# Substitutions on a nanobody that covers a strand-rich face of a DUF3850 domain

The surface at issue is a face of an archaeal DUF3850 domain-containing protein, built mostly from neighboring strands with a few loop residues beside them. It mixes greasy side chains with acidic, basic and tyrosine ones, so a binder meets several kinds of chemistry at once. The binder is a nanobody, a single antibody domain that makes contact mainly through three loops, CDR1, CDR2 and CDR3. Everything said here about structure and binding is computed by prediction models; none of it was measured at the bench.

Target sequence: MIIHELKTVNPYFNDIWNRIKNFDVRLNDRDFKVNDYVLLREFDPTTLNKYLFREILCRIYYIFKDSKFLKKNIIIIGIHIIEKVRLK

Starting nanobody sequence: DVQLVESGGGLVQAGGSLGLSCAASGTTPKRSFMGWYRQAPGKQREMVATSYNEGYINYADSAKGRFTISRDNAKNTVYLQMNSLKPEDTAVYYCNYEALRPGRRPEQYWGQGTQVTVSS

Structure prediction before any mutation:
């Protein structure tokens, strides 16, 4: 079992938090597999350049990659929420 | 310091049952995984069963319907009840603890392992 830590910026973090979307699009920079866990950590890449105070633990249920409809090295992971956490 | 001590391994006939336990210290039940992995000779270590906190349980396909993970948080112990054992379940079984900490990478801790041997 592997837990992938992922910096996740808004609005995408908030859309997953509110269950508006159930997937994440990102660089395929590690060995993502179905049934792996992802820890989405809310991140501000601009003014604060630091992690904020929400996290989402998810499990990968689907992987879409290596398609002509995607730029090279892009992956889409289908995720379902296990736990939403406010750190403060 | 995190310590994990497995017990309950042994030799059992195919179709039999065996209960494993892992006594943990220095762990917390919140925001953490506890579980069981196994490694047979010449194979990679694989997940058998994990529990996140007290409620989210995940079984490997090979374990579903035969194995049951449970926790006793008062004793800080995790258990694996293994029923209908097969020769292919023969492996060293490892207790695992993994904590999610704010601002830090998740950290994994392992026990020393307990041998389970299933004879045909």
């Amino acid at each position: 079992m592997i837990i992938h830590e992922l910096k996740t910026v808004n609005p995408y973090f908030n859309d997953i938090w509110n269950r508006i979307k159930n997937f994440d699009v990102r660089l395929n920079d590690r060995d993502f597999k179905v049934n792996d866990y992802v820890l989405l950590r809310e991140f501000d890449p601009t003014t604060l350049n630091k992690y904020l105070f929400r996290e989402i633990l998810c499990r990968i249920y689907y992987i879409f990659k290596d398609s002509k409809f995607l730029k090279k090295n892009i992956i889409i992971i289908g995720i379902h929420i296990i736990e939403k956490v406010r750190l403060k | 310091d995190v310590q994990l001590v497995e017990s309950g391994g042994g030799l059992v006939q195919a179709g039999g049952s065996l209960g494993l336990s892992c006594a943990a210290s220095g762990t917390t039940p919140k925001r953490s995984f506890m579980g069981w992995y196994r490694q047979a000779p010449g194979k990679q270590r694989e997940m058998v069963a994990t529990s996140y906190n007290e409620g989210y349980i995940n079984y490997a396909d090979s374990a579903k319907g035969r194995f049951t993970i449970s926790r006793d948080n008062a004793k800080n112990t995790v258990y694996l009840q293994m029923n209908s054992l097969k020769p292919e379940d023969t492996a060293v079984y490892y207790c695992n603890y993994e904590a999610l900490r704010p601002g830090r990478r998740p950290e994994q801790y392992w026990g020393q392992g307990t041998q389970v041997t299933v004879s045909s």

Residues are numbered sequentially along each chain. At the start, the binder's R31 (CDR1) forms a salt bridge with the target's E55, and its F33 lies against the target's M1, I3, Y37 and L57. From CDR2, Y52 reaches L57, I82 and E83, while Y56 and N58 meet the target's Y37 and R59. CDR3 lies along I3, E5, R41, L57 and L87. Each step below is compared with the running best, the design that holds all substitutions accepted so far.

1. **Problem:** E98 sits in CDR3 and packs against the target's I3, a greasy residue. What does the substitution E98V do? **Solution:** Predicted affinity is much higher, and V98 enters the running best. The valine now rests on M1, and the binder's T50 and Q108 also settle against M1. Some contacts go: R31 loses its salt bridge with E55, and Y56 lets go of the target's Y37 and H80. A likely reason for the gain is that a nonpolar side chain suits this greasy corner better than a charged one.

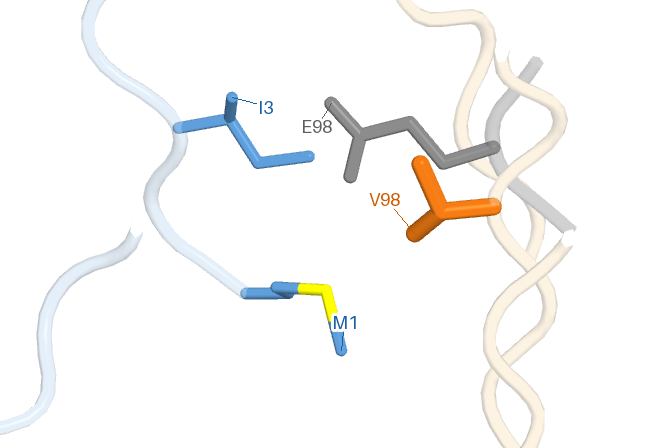
E98V beside the target's M1 and I3, with the old side chain in gray, the new one in orange and the target's residues in blue. In every panel, a dashed line is a polar contact in that particular model; the text follows the consensus of the predictions, so the two can differ.

2. **Problem:** R31, in CDR1, now makes a salt bridge with the target's E83 and lies against V85. Can a nonpolar residue take its place, as in R31V? **Solution:** The variant is expected to be a far weaker binder, so R31 stays. The model no longer settles on a placement it trusts, which leaves no new contacts to read. Valine carries no charge to pair with E83, and that loss probably matters.

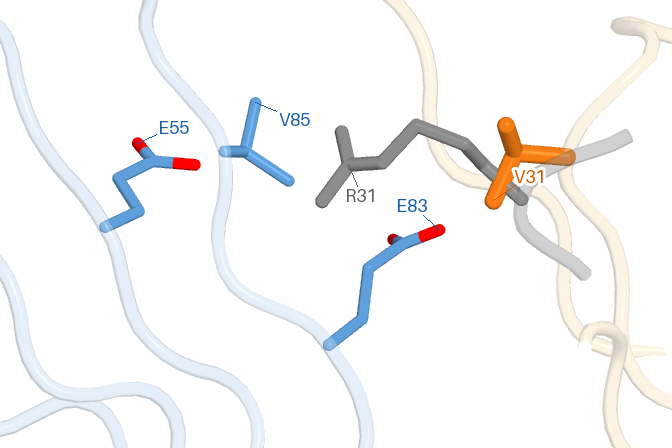
R31V, laid onto the earlier design's pose, near the target's E55, E83 and V85.

3. **Problem:** Two CDR3 positions change together, G103Y and R105P. G103 has no side chain to offer, but its backbone hydrogen-bonds to R41 and E55; R105 packs against E5. What does the pair do? **Solution:** The pair is predicted to bind much more tightly, and both substitutions join the running best. Y103 lies against Y51 and L87 and hydrogen-bonds to the backbone of L52, while P105 hardly meets E5. R31 now pairs with E55 as well as E83. The large aromatic ring plausibly helps by filling space that glycine left empty, though the two changes were never separated.

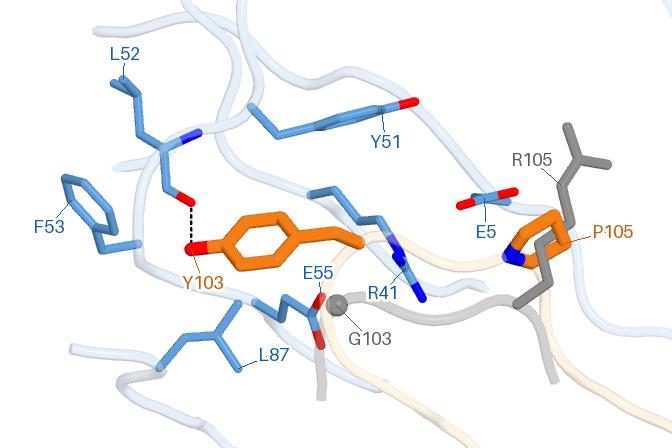
G103Y and R105P near the target's E5, R41, Y51, L52, F53, E55 and L87.

4. **Problem:** R31 now bridges both E55 and E83 while resting on V85. Does a larger greasy side chain, R31L, serve as well? **Solution:** Predicted affinity decreases, and the running best is unchanged. L31 keeps the contact with V85 but has no salt bridges. Elsewhere, N53 loses its hydrogen bond to E83 and L100 its contact with L57. Greasy contact alone seems unable to replace a positive charge facing two acids.

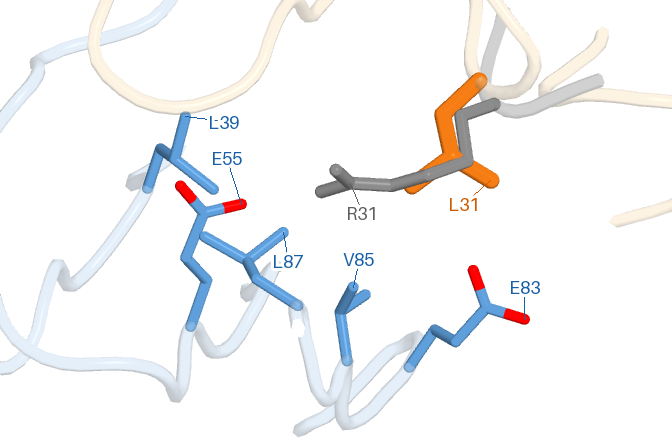
R31L near the target's L39, E55, E83, V85 and L87.

5. **Problem:** R101, in CDR3, meets the target through its backbone, which hydrogen-bonds to R41. Does the side chain matter when the substitution is R101Y? **Solution:** Hardly at all: predicted affinity is about the same, and R101 is kept. Y101 makes the same backbone hydrogen bond to R41, though N53 loses its bond to E83. The likely reason is that the side chain has little part in the contact.

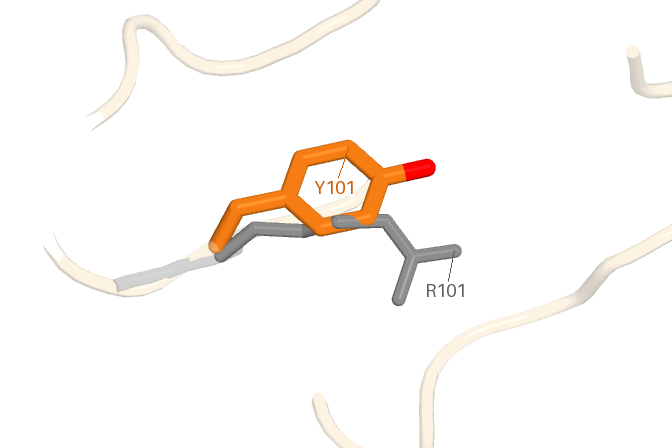
R101Y, with no target residue close enough to be drawn.

6. **Problem:** F33 in CDR1 packs against the target's M1, I3, Y37 and L57, and R104 in CDR3 hydrogen-bonds to R41 through its backbone. What follows from F33I with R104G? **Solution:** Predicted binding is roughly level, and neither substitution is carried forward. I33 touches only the target's Y37, and the binder's own Y37 lets go of M1 and moves against I2. G104 keeps its backbone bond to R41. The contacts do not fully explain why the smaller side chain at 33 costs so little here.

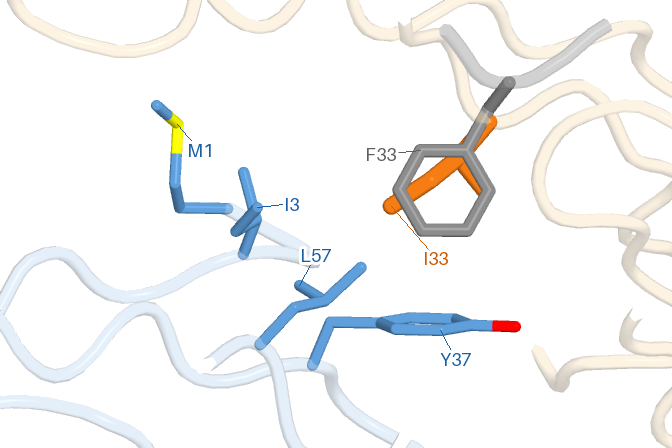
F33I near the target's M1, I3, Y37 and L57.

7. **Problem:** R31 still holds E55, E83 and V85, while Y56, in CDR2, packs against R59 and I82. What happens under R31A with Y56F? **Solution:** The double variant is computed to be strongly unfavorable, and the running best stands. A31 has no steady contact with the target, F56 retains only I82, and V98 moves off I3. Losing the charge at 31 is a likely contributor, since alanine is small and neutral, but the pair does not show how much each change costs.

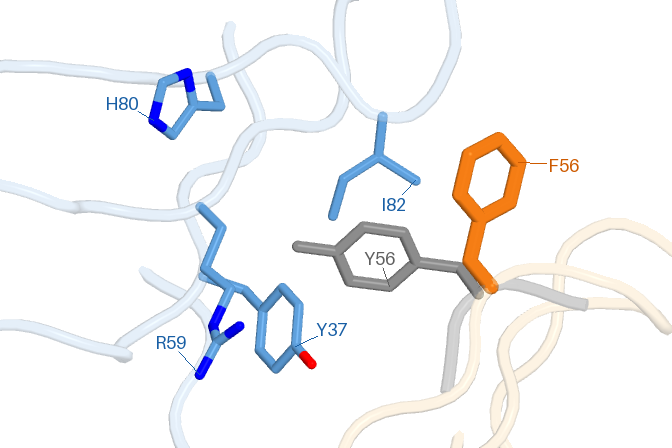
Y56F near the target's Y37, R59, H80 and I82.

8. **Problem:** Y56 lies on R59 and I82, and its CDR2 neighbor N58 hydrogen-bonds to the target's Y37 and R59. Would longer side chains, Y56W and N58Q, change matters? **Solution:** No clear shift is predicted, and the original pair remains. W56 covers Y37, R59 and I82, while Q58 hydrogen-bonds to N35 and Y37 instead of R59. Perhaps the pair is tolerated because position 56 stays aromatic and position 58 stays polar and uncharged.

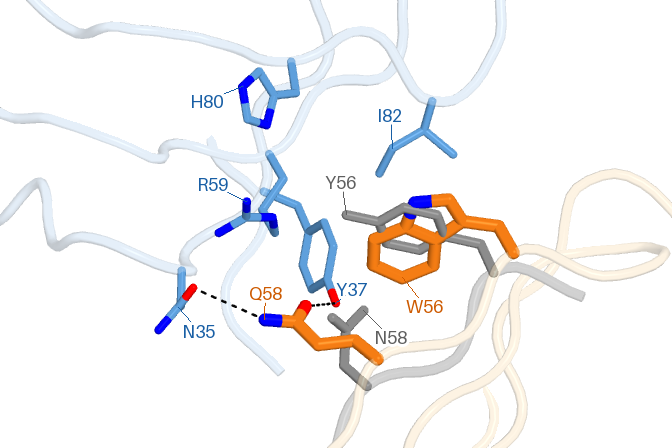
Y56W and N58Q near the target's N35, Y37, R59, H80 and I82.

9. **Problem:** P106, late in CDR3, packs against I3. Does a leucine there, P106L, hold the strand better? **Solution:** It is expected to be a weaker binder, and P106 is retained. L106 touches both I3 and E5, more than the proline did, so the contacts do not explain the drop.

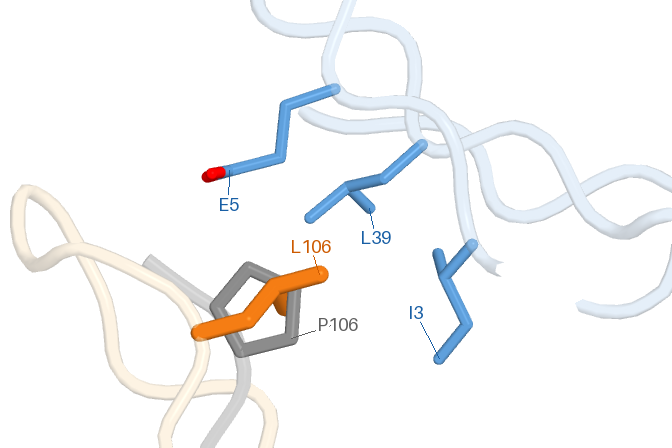
P106L near the target's I3, E5 and L39.

10. **Problem:** T50, in CDR2, rests on M1, and R104 again offers its backbone to R41. What do T50V and R104D do together? **Solution:** Predicted affinity barely moves, and both original residues stay. V50 still lies on M1, and D104 still makes the backbone bond to R41. Y56 gains a hydrogen bond to the target's Y37, while the binder's Y37 loses one to the backbone of M1. Valine is close to threonine in size, which may be why M1 accepts either.

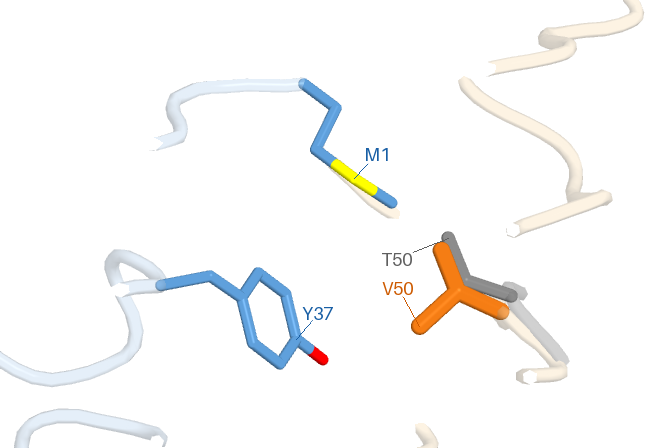
T50V near the target's M1 and Y37.

11. **Problem:** T28 lies in CDR1 but has no steady contact with the target. Does T28I matter? **Solution:** The prediction is essentially unchanged, and T28 remains. I28 finds no steady contact either, which probably accounts for the flat result.

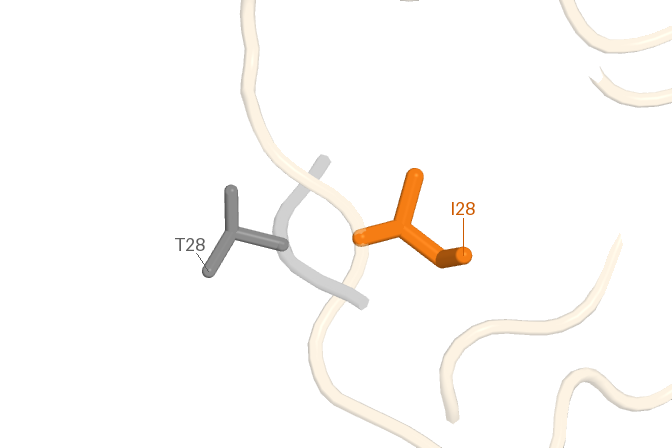
T28I, with no target residue close enough to be drawn.

12. **Problem:** Y52, in CDR2, packs on L57, I82 and E83 and hydrogen-bonds to E83; Y56 lies on R59 and I82. What comes of Y52W with Y56S? **Solution:** Predicted affinity is lower, and the running best holds. W52 repeats every contact Y52 made, but S56 only grazes I82, and N58 loses its bond to the target's Y37. The small serine probably leaves part of the surface uncovered, although the two changes were tested only together.

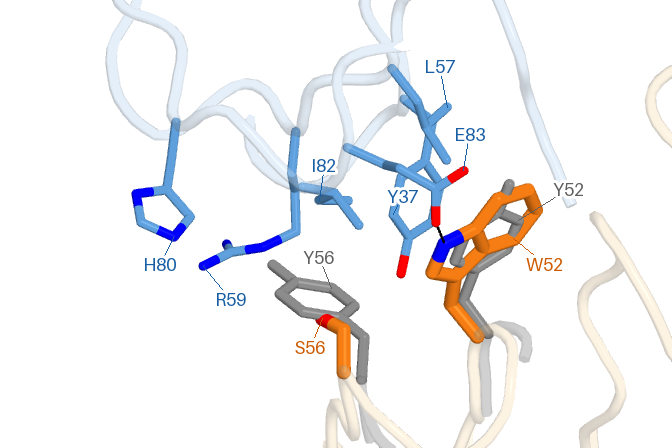
Y52W and Y56S near the target's Y37, L57, R59, H80, I82 and E83.

13. **Problem:** R31 bridges E55 and E83, and Y103 lies on Y51 and L87 with a hydrogen bond to the backbone of L52. Can other basic side chains stand in, as R31K and Y103R? **Solution:** The pair is predicted to bind more weakly, and neither substitution is kept. K31 holds E83 but not E55 or V85. R103 keeps the bond to L52 and touches F53 and L87, but leaves Y51. Giving up the aromatic ring at 103 may hurt, as may the lost salt bridge at 31; the test cannot divide the blame.

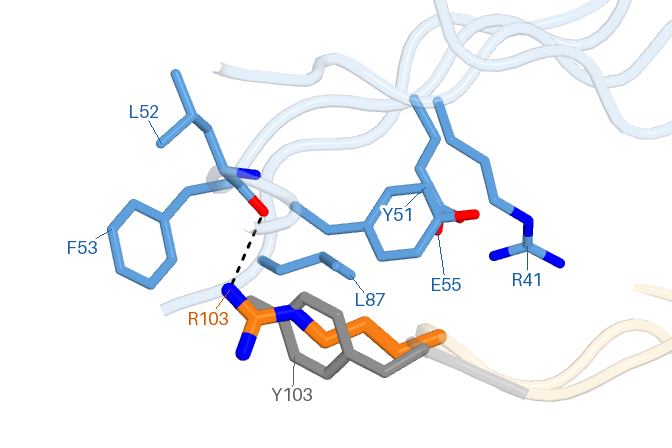
Y103R near the target's R41, Y51, L52, F53, E55 and L87.

14. **Problem:** R31 keeps its two salt bridges and its contact with V85, and Y56 its hold on R59 and I82. What if both become greasy, R31F and Y56L? **Solution:** Predicted affinity falls sharply, and the running best is untouched. F31 packs against E83 and V85 without a salt bridge, and L56 keeps I82 but not R59. Bulk at 31 does not appear to make up for missing charge, though Y56L may share in the loss.

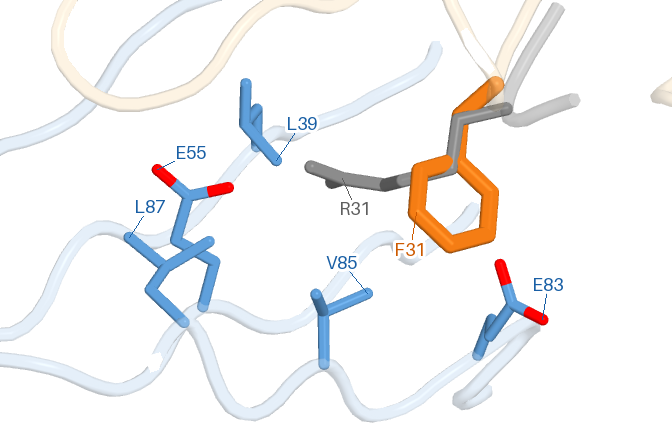
R31F near the target's L39, E55, E83, V85 and L87.

15. **Problem:** N58 hydrogen-bonds to the target's Y37 and R59. Since R59 is positively charged, does an acid, N58E, improve the match? **Solution:** On the contrary, it is computed to be far less favorable, and N58 stays. E58 does form a salt bridge with R59, and Y52 shifts to meet the target's Y37 and R59. Meanwhile F33 leaves M1 and I3, and the binder's Y37 loses its bond to M1. The new salt bridge apparently does not pay for these losses, but the contacts alone do not account for so large a fall.

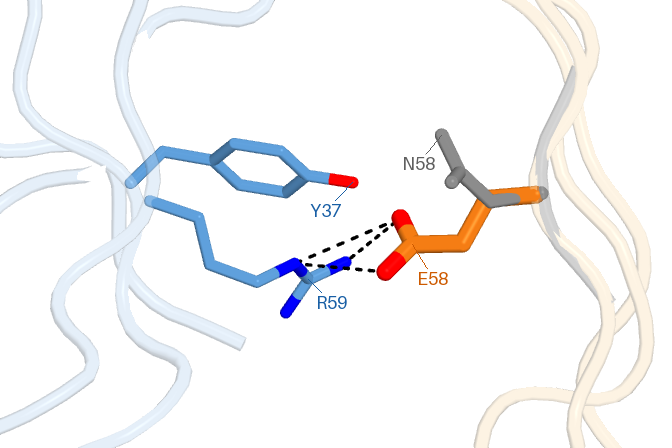
N58E near the target's Y37 and R59, with the old binder laid onto the new pose.

16. **Problem:** E54, in CDR2, has no steady contact, while N58 bonds to the target's Y37 and R59. What happens with E54N and N58A? **Solution:** Predicted affinity increases, and both substitutions enter the running best. N54 hydrogen-bonds to the backbone of I82, while A58 scarcely meets Y37 or R59. F33 and V98 lose I3, and N53 loses E83. The new polar contact at 54 may outweigh what is lost, but neither change was tried alone.

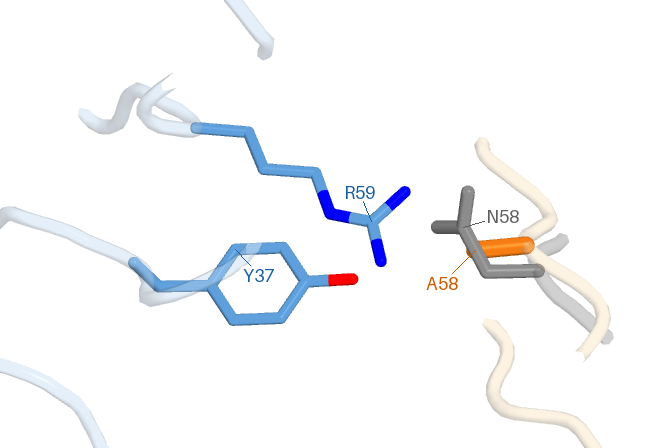
N58A near the target's Y37 and R59.

The overall best is therefore the design from step 16, which carries E54N, N58A, E98V, G103Y and R105P and is predicted to bind far more tightly than the start.

Final nanobody sequence: DVQLVESGGGLVQAGGSLGLSCAASGTTPKRSFMGWYRQAPGKQREMVATSYNNGYIAYADSAKGRFTISRDNAKNTVYLQMNSLKPEDTAVYYCNYVALRPYRPPEQYWGQGTQVTVSS

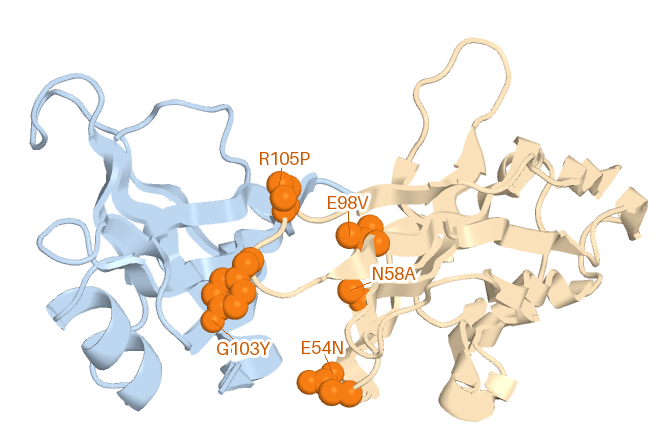
The whole final complex, with the target in pale blue, the binder in pale orange and the side chains that differ from the start as orange spheres.

**What this target wants from a binder**

The predictions favor an arginine at 31, facing the target's E55 and E83. Valine and leucine alone both lower predicted affinity, and alanine, phenylalanine and lysine do no better in pairs. At 98 they favor a small greasy side chain near M1 over an acid. At 103 they favor a tyrosine against Y51 and L87, though its gain came with R105P and its replacement by arginine was tested alongside R31K.

In CDR2, a large aromatic residue at 56 looks safest: tryptophan is tolerated, while phenylalanine, leucine and serine appear only in weaker pairs. Position 58 should avoid glutamate; glutamine and alanine are acceptable in the pairs tried. Asparagine at 54 is promising but not isolated. P106 is best kept, for reasons the contacts do not reveal.

Positions 101 and 104 reach R41 through their backbones, so their side chains seem freer to vary. Position 28 offers little to gain, and F33 and T50 tolerate a greasy substitute in the pairs tested. Above all, the predictions advise against giving up the positive charge opposite the two acids for greasy contact.